User: The target is a DUF2812 domain-containing protein from Lactiplantibacillus plantarum: MQKRRFFLKGSAAEVAWLNRQAARGYQLTAIHGLSYQFKEVPQARQLIAEYMPQTTLQAMTTVFQPLTSYTFHDDMAVVYSTVALNNEWSIMINNTA

The starting nanobody is: DVQLVESGGGLVQPGGSLRLSCAASGDTFSLIVMGWYRQAPGKQRELVATISDEGKTKYADSVKGRFTISRDNAKNTVYLQMNSLRPEDTAVYYCNALKMLRRLRVLDYWGQGTLVTVSS

The two are predicted to dock like this:
């Protein structure tokens, strides 16, 4: 499934819209310009977006796989990942052994 | 905070070897990825090799089979063994460490760099 929308990549509005698609069973798979690609899944997960330098993202892929990312001209990236991956890391950061 | 101290750079002939070291000190808990980047004059900084705290590695294609990254978690030290060096490996090599705070919030730490020159 494809939808064309204009958002600032990584903005709260974009993330809220992507999470509404996930609530309908459509998980983000790719972003190409204004085109958002989704797959229908039985249990789509909520996602987050984080900004980081492209070099940081390269190193982070040593330990995790994002849903997708979008690289800006200035070597910054926004990375989109599911709550399941973040829950494991968040549990560790939030003092749960 | 975290400080990274690099060593082992220098001048070497083509085909030679060098071993770089980078020791991390300070608040070193949760350094999930350590590694090396390099930057030649007039070029963008590029990833050379990374290693996770669990031993997973990633290499640039240009160095696979010649460079080996390793890590001593007890010493918070990462090593880069560079074999079969070529003139195109000439660059400033930077140590990098990623500290995970929460979710995908990551702090980058960088060393000051060590010069590697491969020349006849």
């Amino acid at each position: 499934m494809q939808k064309r929308r204009f958002f600032l990549k990584g903005s709260a509005a974009e993330v809220a819209w992507l999470n509404r698609q996930a609530a309908r069973g459509y998980q983000l798979t790719a972003i190409h310009g204004l085109s958002y690609q989704f797959k229908e899944v039985p249990q789509a997960r909520q996602l987050i977006a984080e900004y980081m330098p492209q070099t940081t993202l390269q190193a982070m892929t040593t330990v995790f796989q994002p849903l997708t990312s979008y690289t800006f001209h200035d070597d910054m990236a926004v990375v989109y990942s599911t709550v399941a991956l973040n829950n494991e890391w968040s549990i560790m950061i939030n003092n749960t052994a | 905070d975290v400080q990274l101290v690099e060593s082992g750079g220098g001048l070497v002939q083509p085909g030679g070897s060098l071993r770089l070291s980078c020791a991390a000190s300070g608040d070193t808990f949760s350094l999930i990825v350590m590694g090396w980047y390099r930057q030649a004059p007039g070029k963008q900084r590029e990833l050379v090799a990374t290693i996770s705290d669990e031993g997973k590695t990633k290499y640039a294609d240009s160095v696979k089979g010649r460079f080996t990254i390793s890590r001593d978690n007890a010493k918070n030290t990462v090593y880069l063994q560079m074999n079969s060096l070529r003139p195109e490996d000439t660059a400033v090599y930077y140590c990098n460490a990623l500290k995970m705070l929460r979710r995908l919030r990551v702090l980058d730490y960088w060393g000051q760099g060590t010069l590697v020159t491969v020349s006849s």

How does it sit on the target?

Model: All structures and outcomes here are computed, not measured. Numbering is sequential along each chain, not by an antibody scheme.

The binder covers the target's helical stretch from T55 to V63, using I32 and V33 in CDR1, T50 and K58 in CDR2, framework Y37 and L47, and L98, M100, V106 and D108 in CDR3. Binder I32 and M100 also meet target W89, while binder L104 and R105 reach the strand carrying target E50. The best design so far serves as the template for each candidate.

User: What is the expected outcome of L to D at position 104?

Model: Binding is likely impaired. Binder L104 rests against target I48, E50 and F64, and the candidate has no reliable pose. Aspartate plausibly gives up that packing and repels E50.

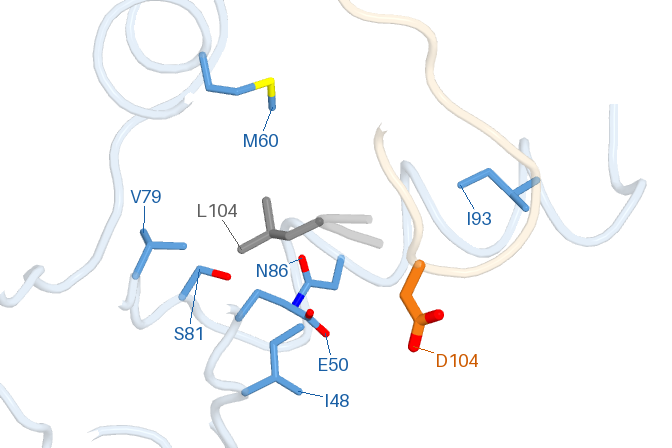
L to D at position 104, overlaid on the template's pose near target I48 and E50, with the old side chain gray, the new orange and target residues blue. These views use one predicted model apiece and draw its polar contacts as dashes; the text counts only contacts that most of the models share.

User: Does S to L at position 52 favor or disfavor binding?

Model: It is predicted to disfavor binding strongly. Binder S52 only grazes target T62 and V63, and with leucine the binder cannot be placed confidently. Space beside the helix may be tight.

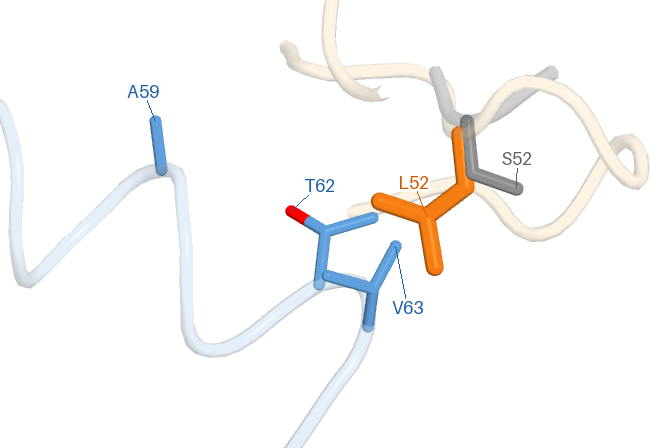
S to L at position 52, overlaid on the template's pose near target A59, T62 and V63.

User: How do V to A at position 33 and K to D at position 99 affect engagement?

Model: Predicted engagement is much weaker, with no dependable pose. Binder V33 covers target A59, T62 and V63, while binder K99 has no stable contact. Lost packing, the charge reversal or both could be responsible.

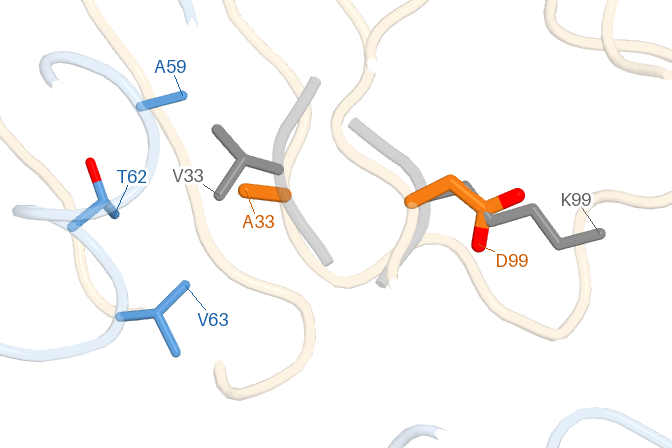
V to A at position 33 and K to D at position 99, with target A59, T62 and V63.

User: Does N to Y at position 96 weaken binding?

Model: No, predicted binding is much stronger, and this candidate becomes the template. Binder N96, at the base of CDR3, makes no lasting contact, whereas tyrosine reaches target A59. The ring probably fills space over that small side chain, outweighing lost packing of binder T50, L98 and M100 against target A59, T56 and M60, respectively.

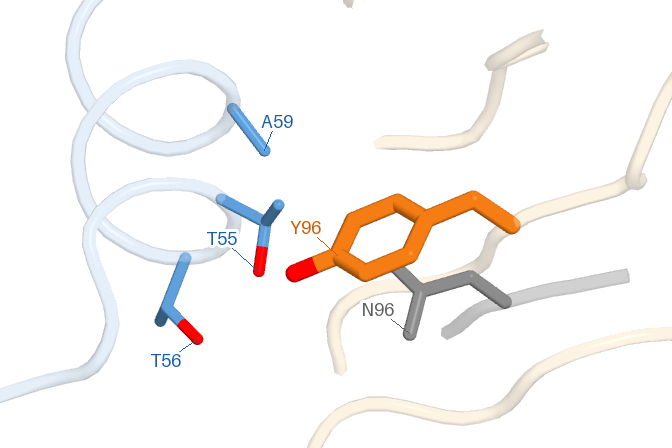
N to Y at position 96, with target T55, T56 and A59.

User: How should M to F at position 100 compare with the template?

Model: Binding is likely comparable, so M100 stays. Both side chains lie against target W89, and an aromatic ring apparently adds little.

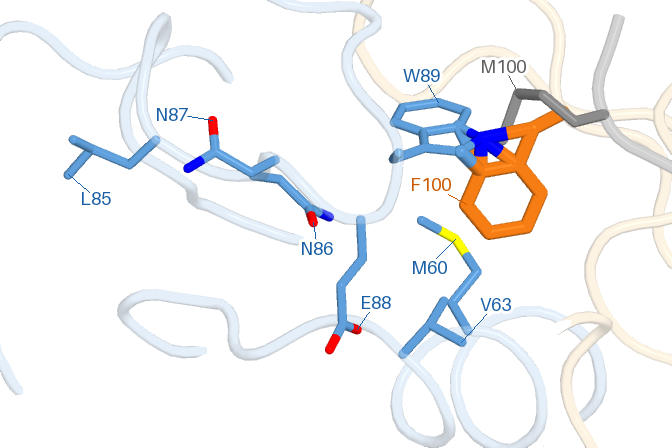
M to F at position 100, with target M60, V63 and W89.

User: Is D to E at position 108 favorable or unfavorable?

Model: Neither, by prediction, so D108 stays. Aspartate hydrogen-bonds to target T56. The longer glutamate keeps that bond, adds one to target T55 and touches target P53. Binder Y96 and V106 gain contacts too, yet no advantage follows.

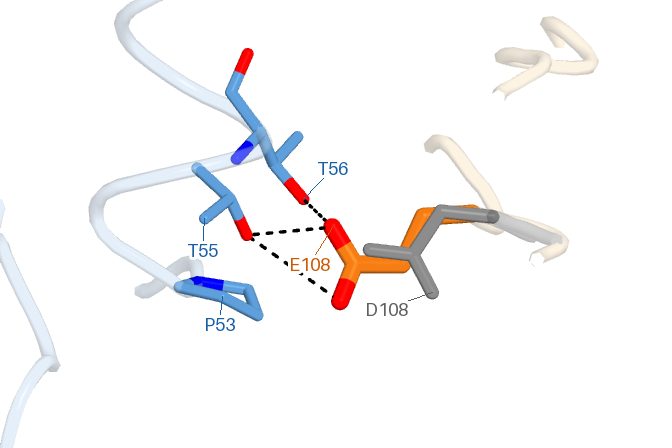
D to E at position 108, with target P53, T55 and T56.

User: What does K to Q at binder position 58 do to engagement?

Model: No change is expected, and the template stands. Both residues hydrogen-bond to target T61 and the backbone of target Q58, so the charge seems dispensable. Glutamine adds a bond to target T62, while binder T50 loses its packing there.

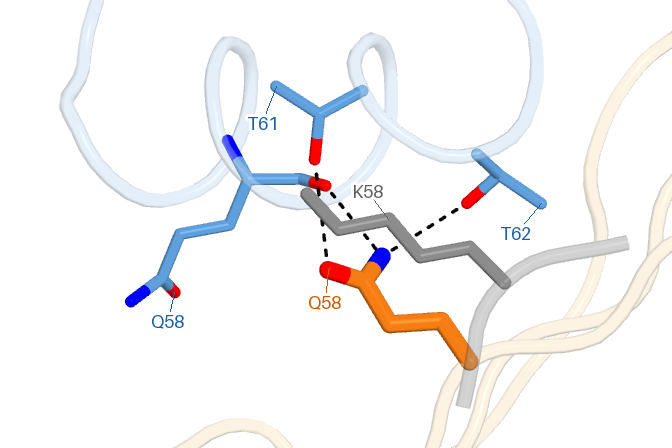
K to Q at binder position 58, with target Q58, T61 and T62.

User: Do K to L at position 56 and M to R at position 100 weaken binding?

Model: No, predicted binding looks unaffected, and neither substitution is kept. Binder position 56 stays peripheral, brushing target T62 and now V63. Arginine lies against target W89 as methionine does, perhaps through its long carbon chain.

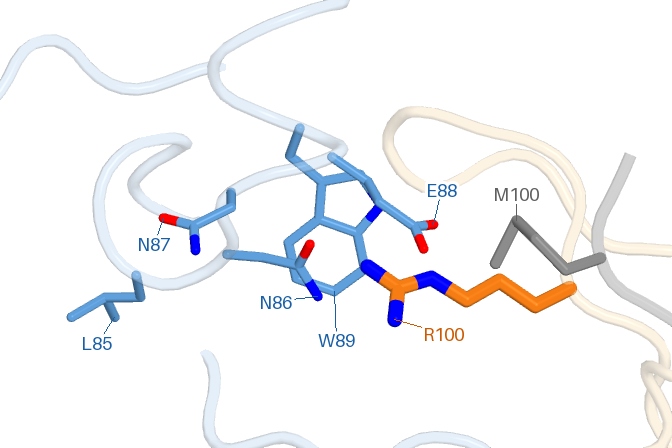
M to R at position 100, with target E88 and W89.

User: What outcome is expected for D to L at position 108?

Model: Binding is likely much impaired, and no convincing pose emerges. Leucine cannot make the side-chain hydrogen bond from binder D108 to target T56. Since glutamate keeps that bond and is tolerated, a polar partner seems important here.

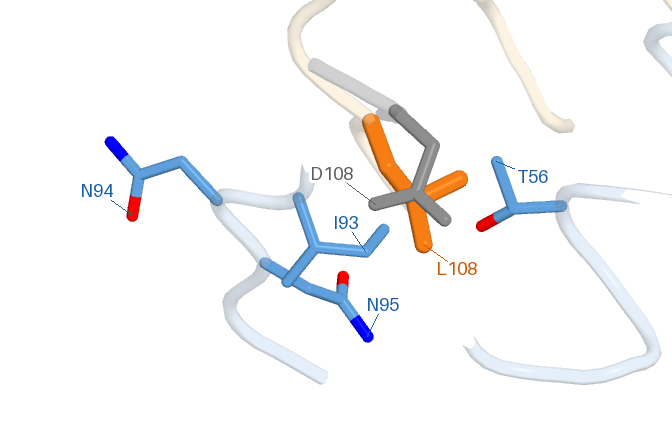
D to L at position 108, with target T56 and I93.

User: Do T to A at position 50 and Y to D at position 96 help or hinder binding?

Model: They are predicted to hinder it greatly, leaving the pose uncertain. Alanine lacks the hydroxyl that binder T50 offers target T62, and aspartate puts a charge where the ring covers target A59. Their effects cannot be separated.

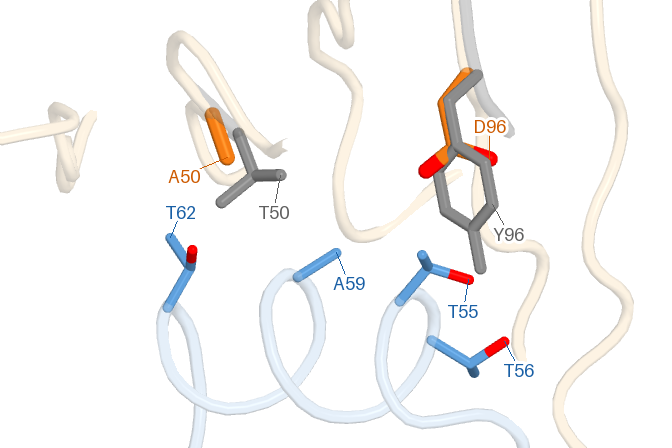
T to A at position 50 and Y to D at position 96, with target A59 and T62.

User: What follows for engagement from L to W at position 98 and R to Y at position 103?

Model: Weaker engagement is expected. Binder L98 sits against target A59 and M60, whereas tryptophan meets M60, V63 and W89. The pose shifts, and binder V106 loses target M60. Neither residue at binder position 103 holds a contact, so tryptophan's bulk is a plausible but unproven cause.

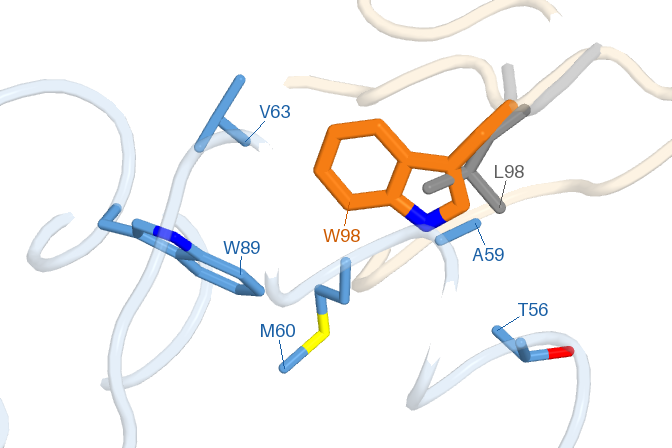
L to W at position 98, with target A59, M60, V63 and W89.

User: Does R to Q at position 103 weaken binding?

Model: No, modelled binding is about the same, and R103 stays. Arginine has no steady partner and glutamine only skims target I48 and V83, suggesting this side chain contributes little.

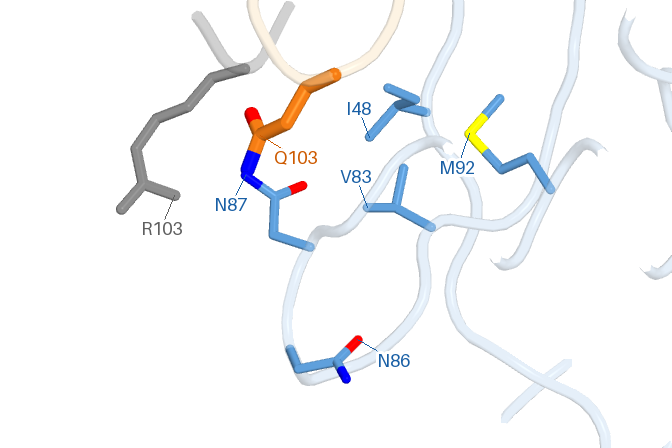
R to Q at position 103, with target I48 and V83.

User: What is expected from K to R at position 56 with L to R at position 104?

Model: Binding is likely improved, and this candidate becomes the template. Binder L104 rests only against target E50 in the outgoing template. Arginine forms a salt bridge with E50, hydrogen-bonds to target S81 and the E88 backbone, and lies among target I48, V83, N87, E88 and W89. The pose shifts, bringing binder I32 onto target V63 and binder M100 onto target M60, while the backbone of binder R103 bonds to target E88.

Binder position 56 remains marginal, brushing target T62 and now I93. Arginine at 104 therefore looks the likelier contributor, consistent with aspartate's poor showing there, though no candidate isolates it.

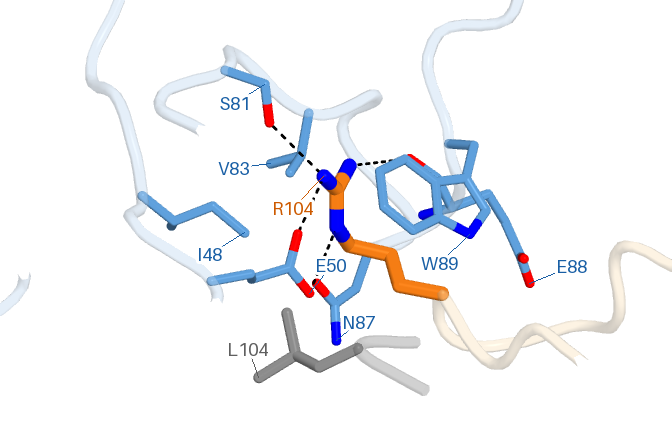
L to R at position 104, with target I48, E50, S81, E88 and W89.

User: Do V to L at position 33 and I to L at position 51 favor or disfavor binding?

Model: They are predicted to disfavor it. Binder position 33 trades target T62 and V63 for A59, and position 51 loses its faint touch on T62. Binder T50 and K58 gain packing against the helix, but I32, L98 and M100 lose some. The longer side chain at 33 may disturb the fit, although either substitution could contribute.

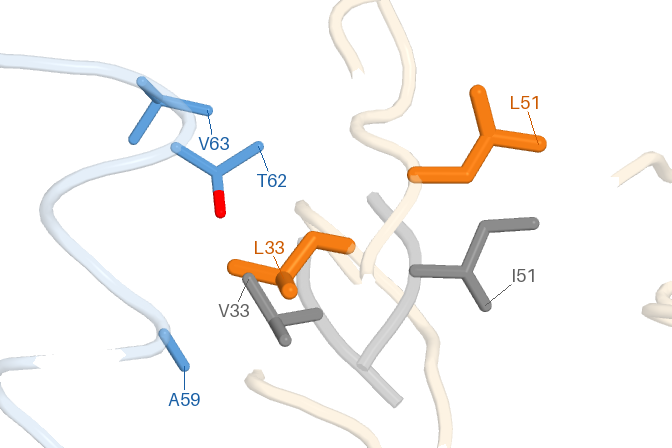
V to L at position 33 and I to L at position 51, with target A59, T62 and V63.

User: How does S to L at position 52 affect engagement on this template?

Model: Predicted engagement is much weaker. Serine's light contact with target T62 and V63 again gives way to an unreliable pose, so the intervening substitutions apparently make no room for leucine.

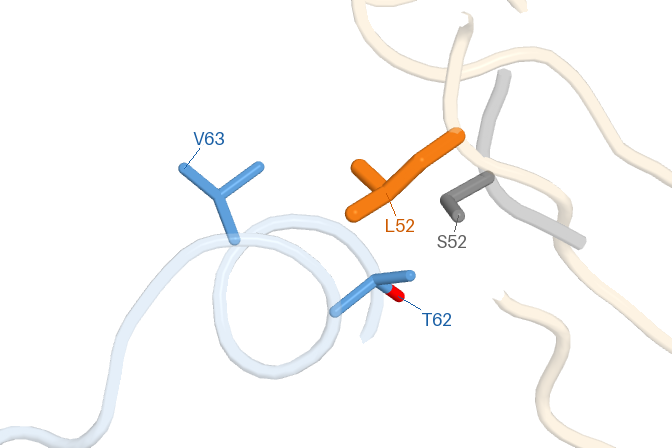
S to L at position 52, with target T62 and V63.

User: Do I to D at position 51 and R to K at position 103 weaken binding?

Model: Yes, they are predicted to. Binder position 51 stops grazing target T62, and position 103 loses its backbone hydrogen bond to target E88. Binder I32 and R104 also lose target V83 or V63 packing, I32 with V63 and R104 with V83. Position 51 usually faces a nanobody's core, so a charge might unsettle CDR2, but the cause is not isolated.

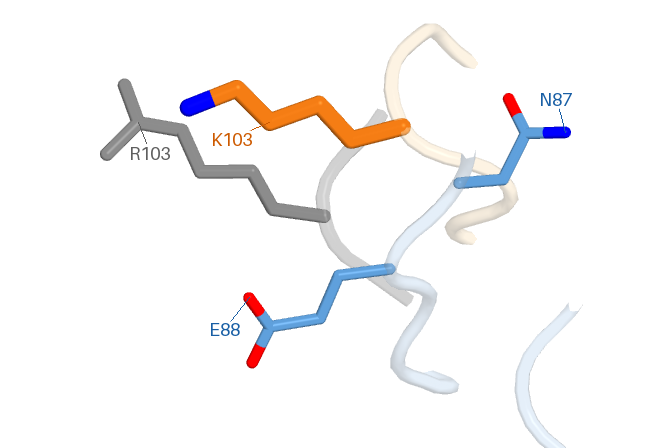
R to K at position 103, with target N87 and E88.

User: What is the expected outcome of S to I at position 52?

Model: Binding is likely impaired. Isoleucine presses against target T62 and V63, which serine only skims. Binder R56 and M100 gain helix contacts, while binder R104 loses target V83. These contacts do not clearly explain the decline, though crowding would fit both isoleucine and leucine.

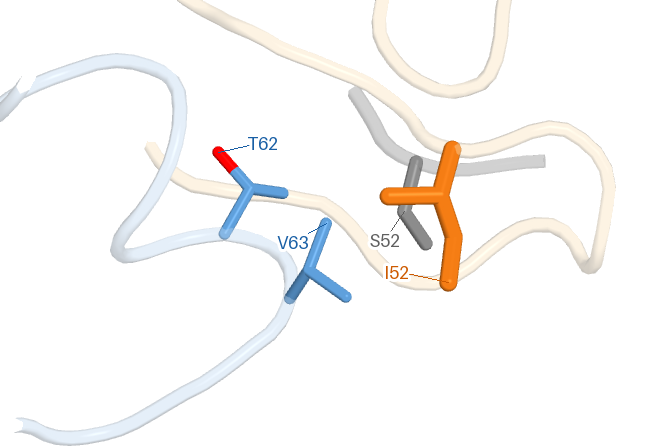
S to I at position 52, with target T62 and V63.

User: Which design is best overall?

Model: It carries N to Y at position 96, K to R at position 56 and L to R at position 104. Its interface is confidently modelled, and predicted binding is far better than at the start.

Its sequence is: DVQLVESGGGLVQPGGSLRLSCAASGDTFSLIVMGWYRQAPGKQRELVATISDEGRTKYADSVKGRFTISRDNAKNTVYLQMNSLRPEDTAVYYCYALKMLRRRRVLDYWGQGTLVTVSS

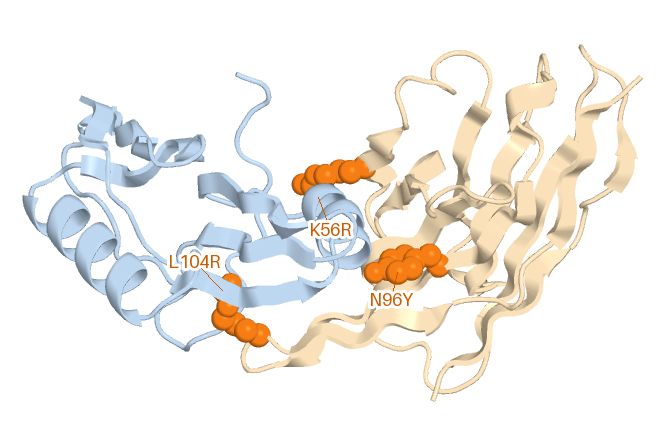
The whole final complex, with the target pale blue, the binder pale orange and side chains that differ from the start as orange spheres.

User: What does this target want from a binder?

Model: The predictions favor closely fitted nonpolar cover over target A59, M60 and V63, supplied by tyrosine at binder position 96 and moderately sized I32, V33 and L98. Around that, they favor hydrogen-bonding side chains: aspartate or glutamate at 108 for target T56, lysine or glutamine at 58 for target T61, and probably threonine at 50 for target T62. A long, positive side chain at 104 appears to suit target E50 and the nearby loop. Position 100 accepts methionine, phenylalanine or arginine against target W89.

They argue against bulky nonpolar residues at 52, leucine at 108 and aspartate at 104. Paired substitutions also suggest caution about resizing 33, enlarging 98 or putting aspartate at 51, 96 or 99. Extra contacts alone do not ensure better predicted binding.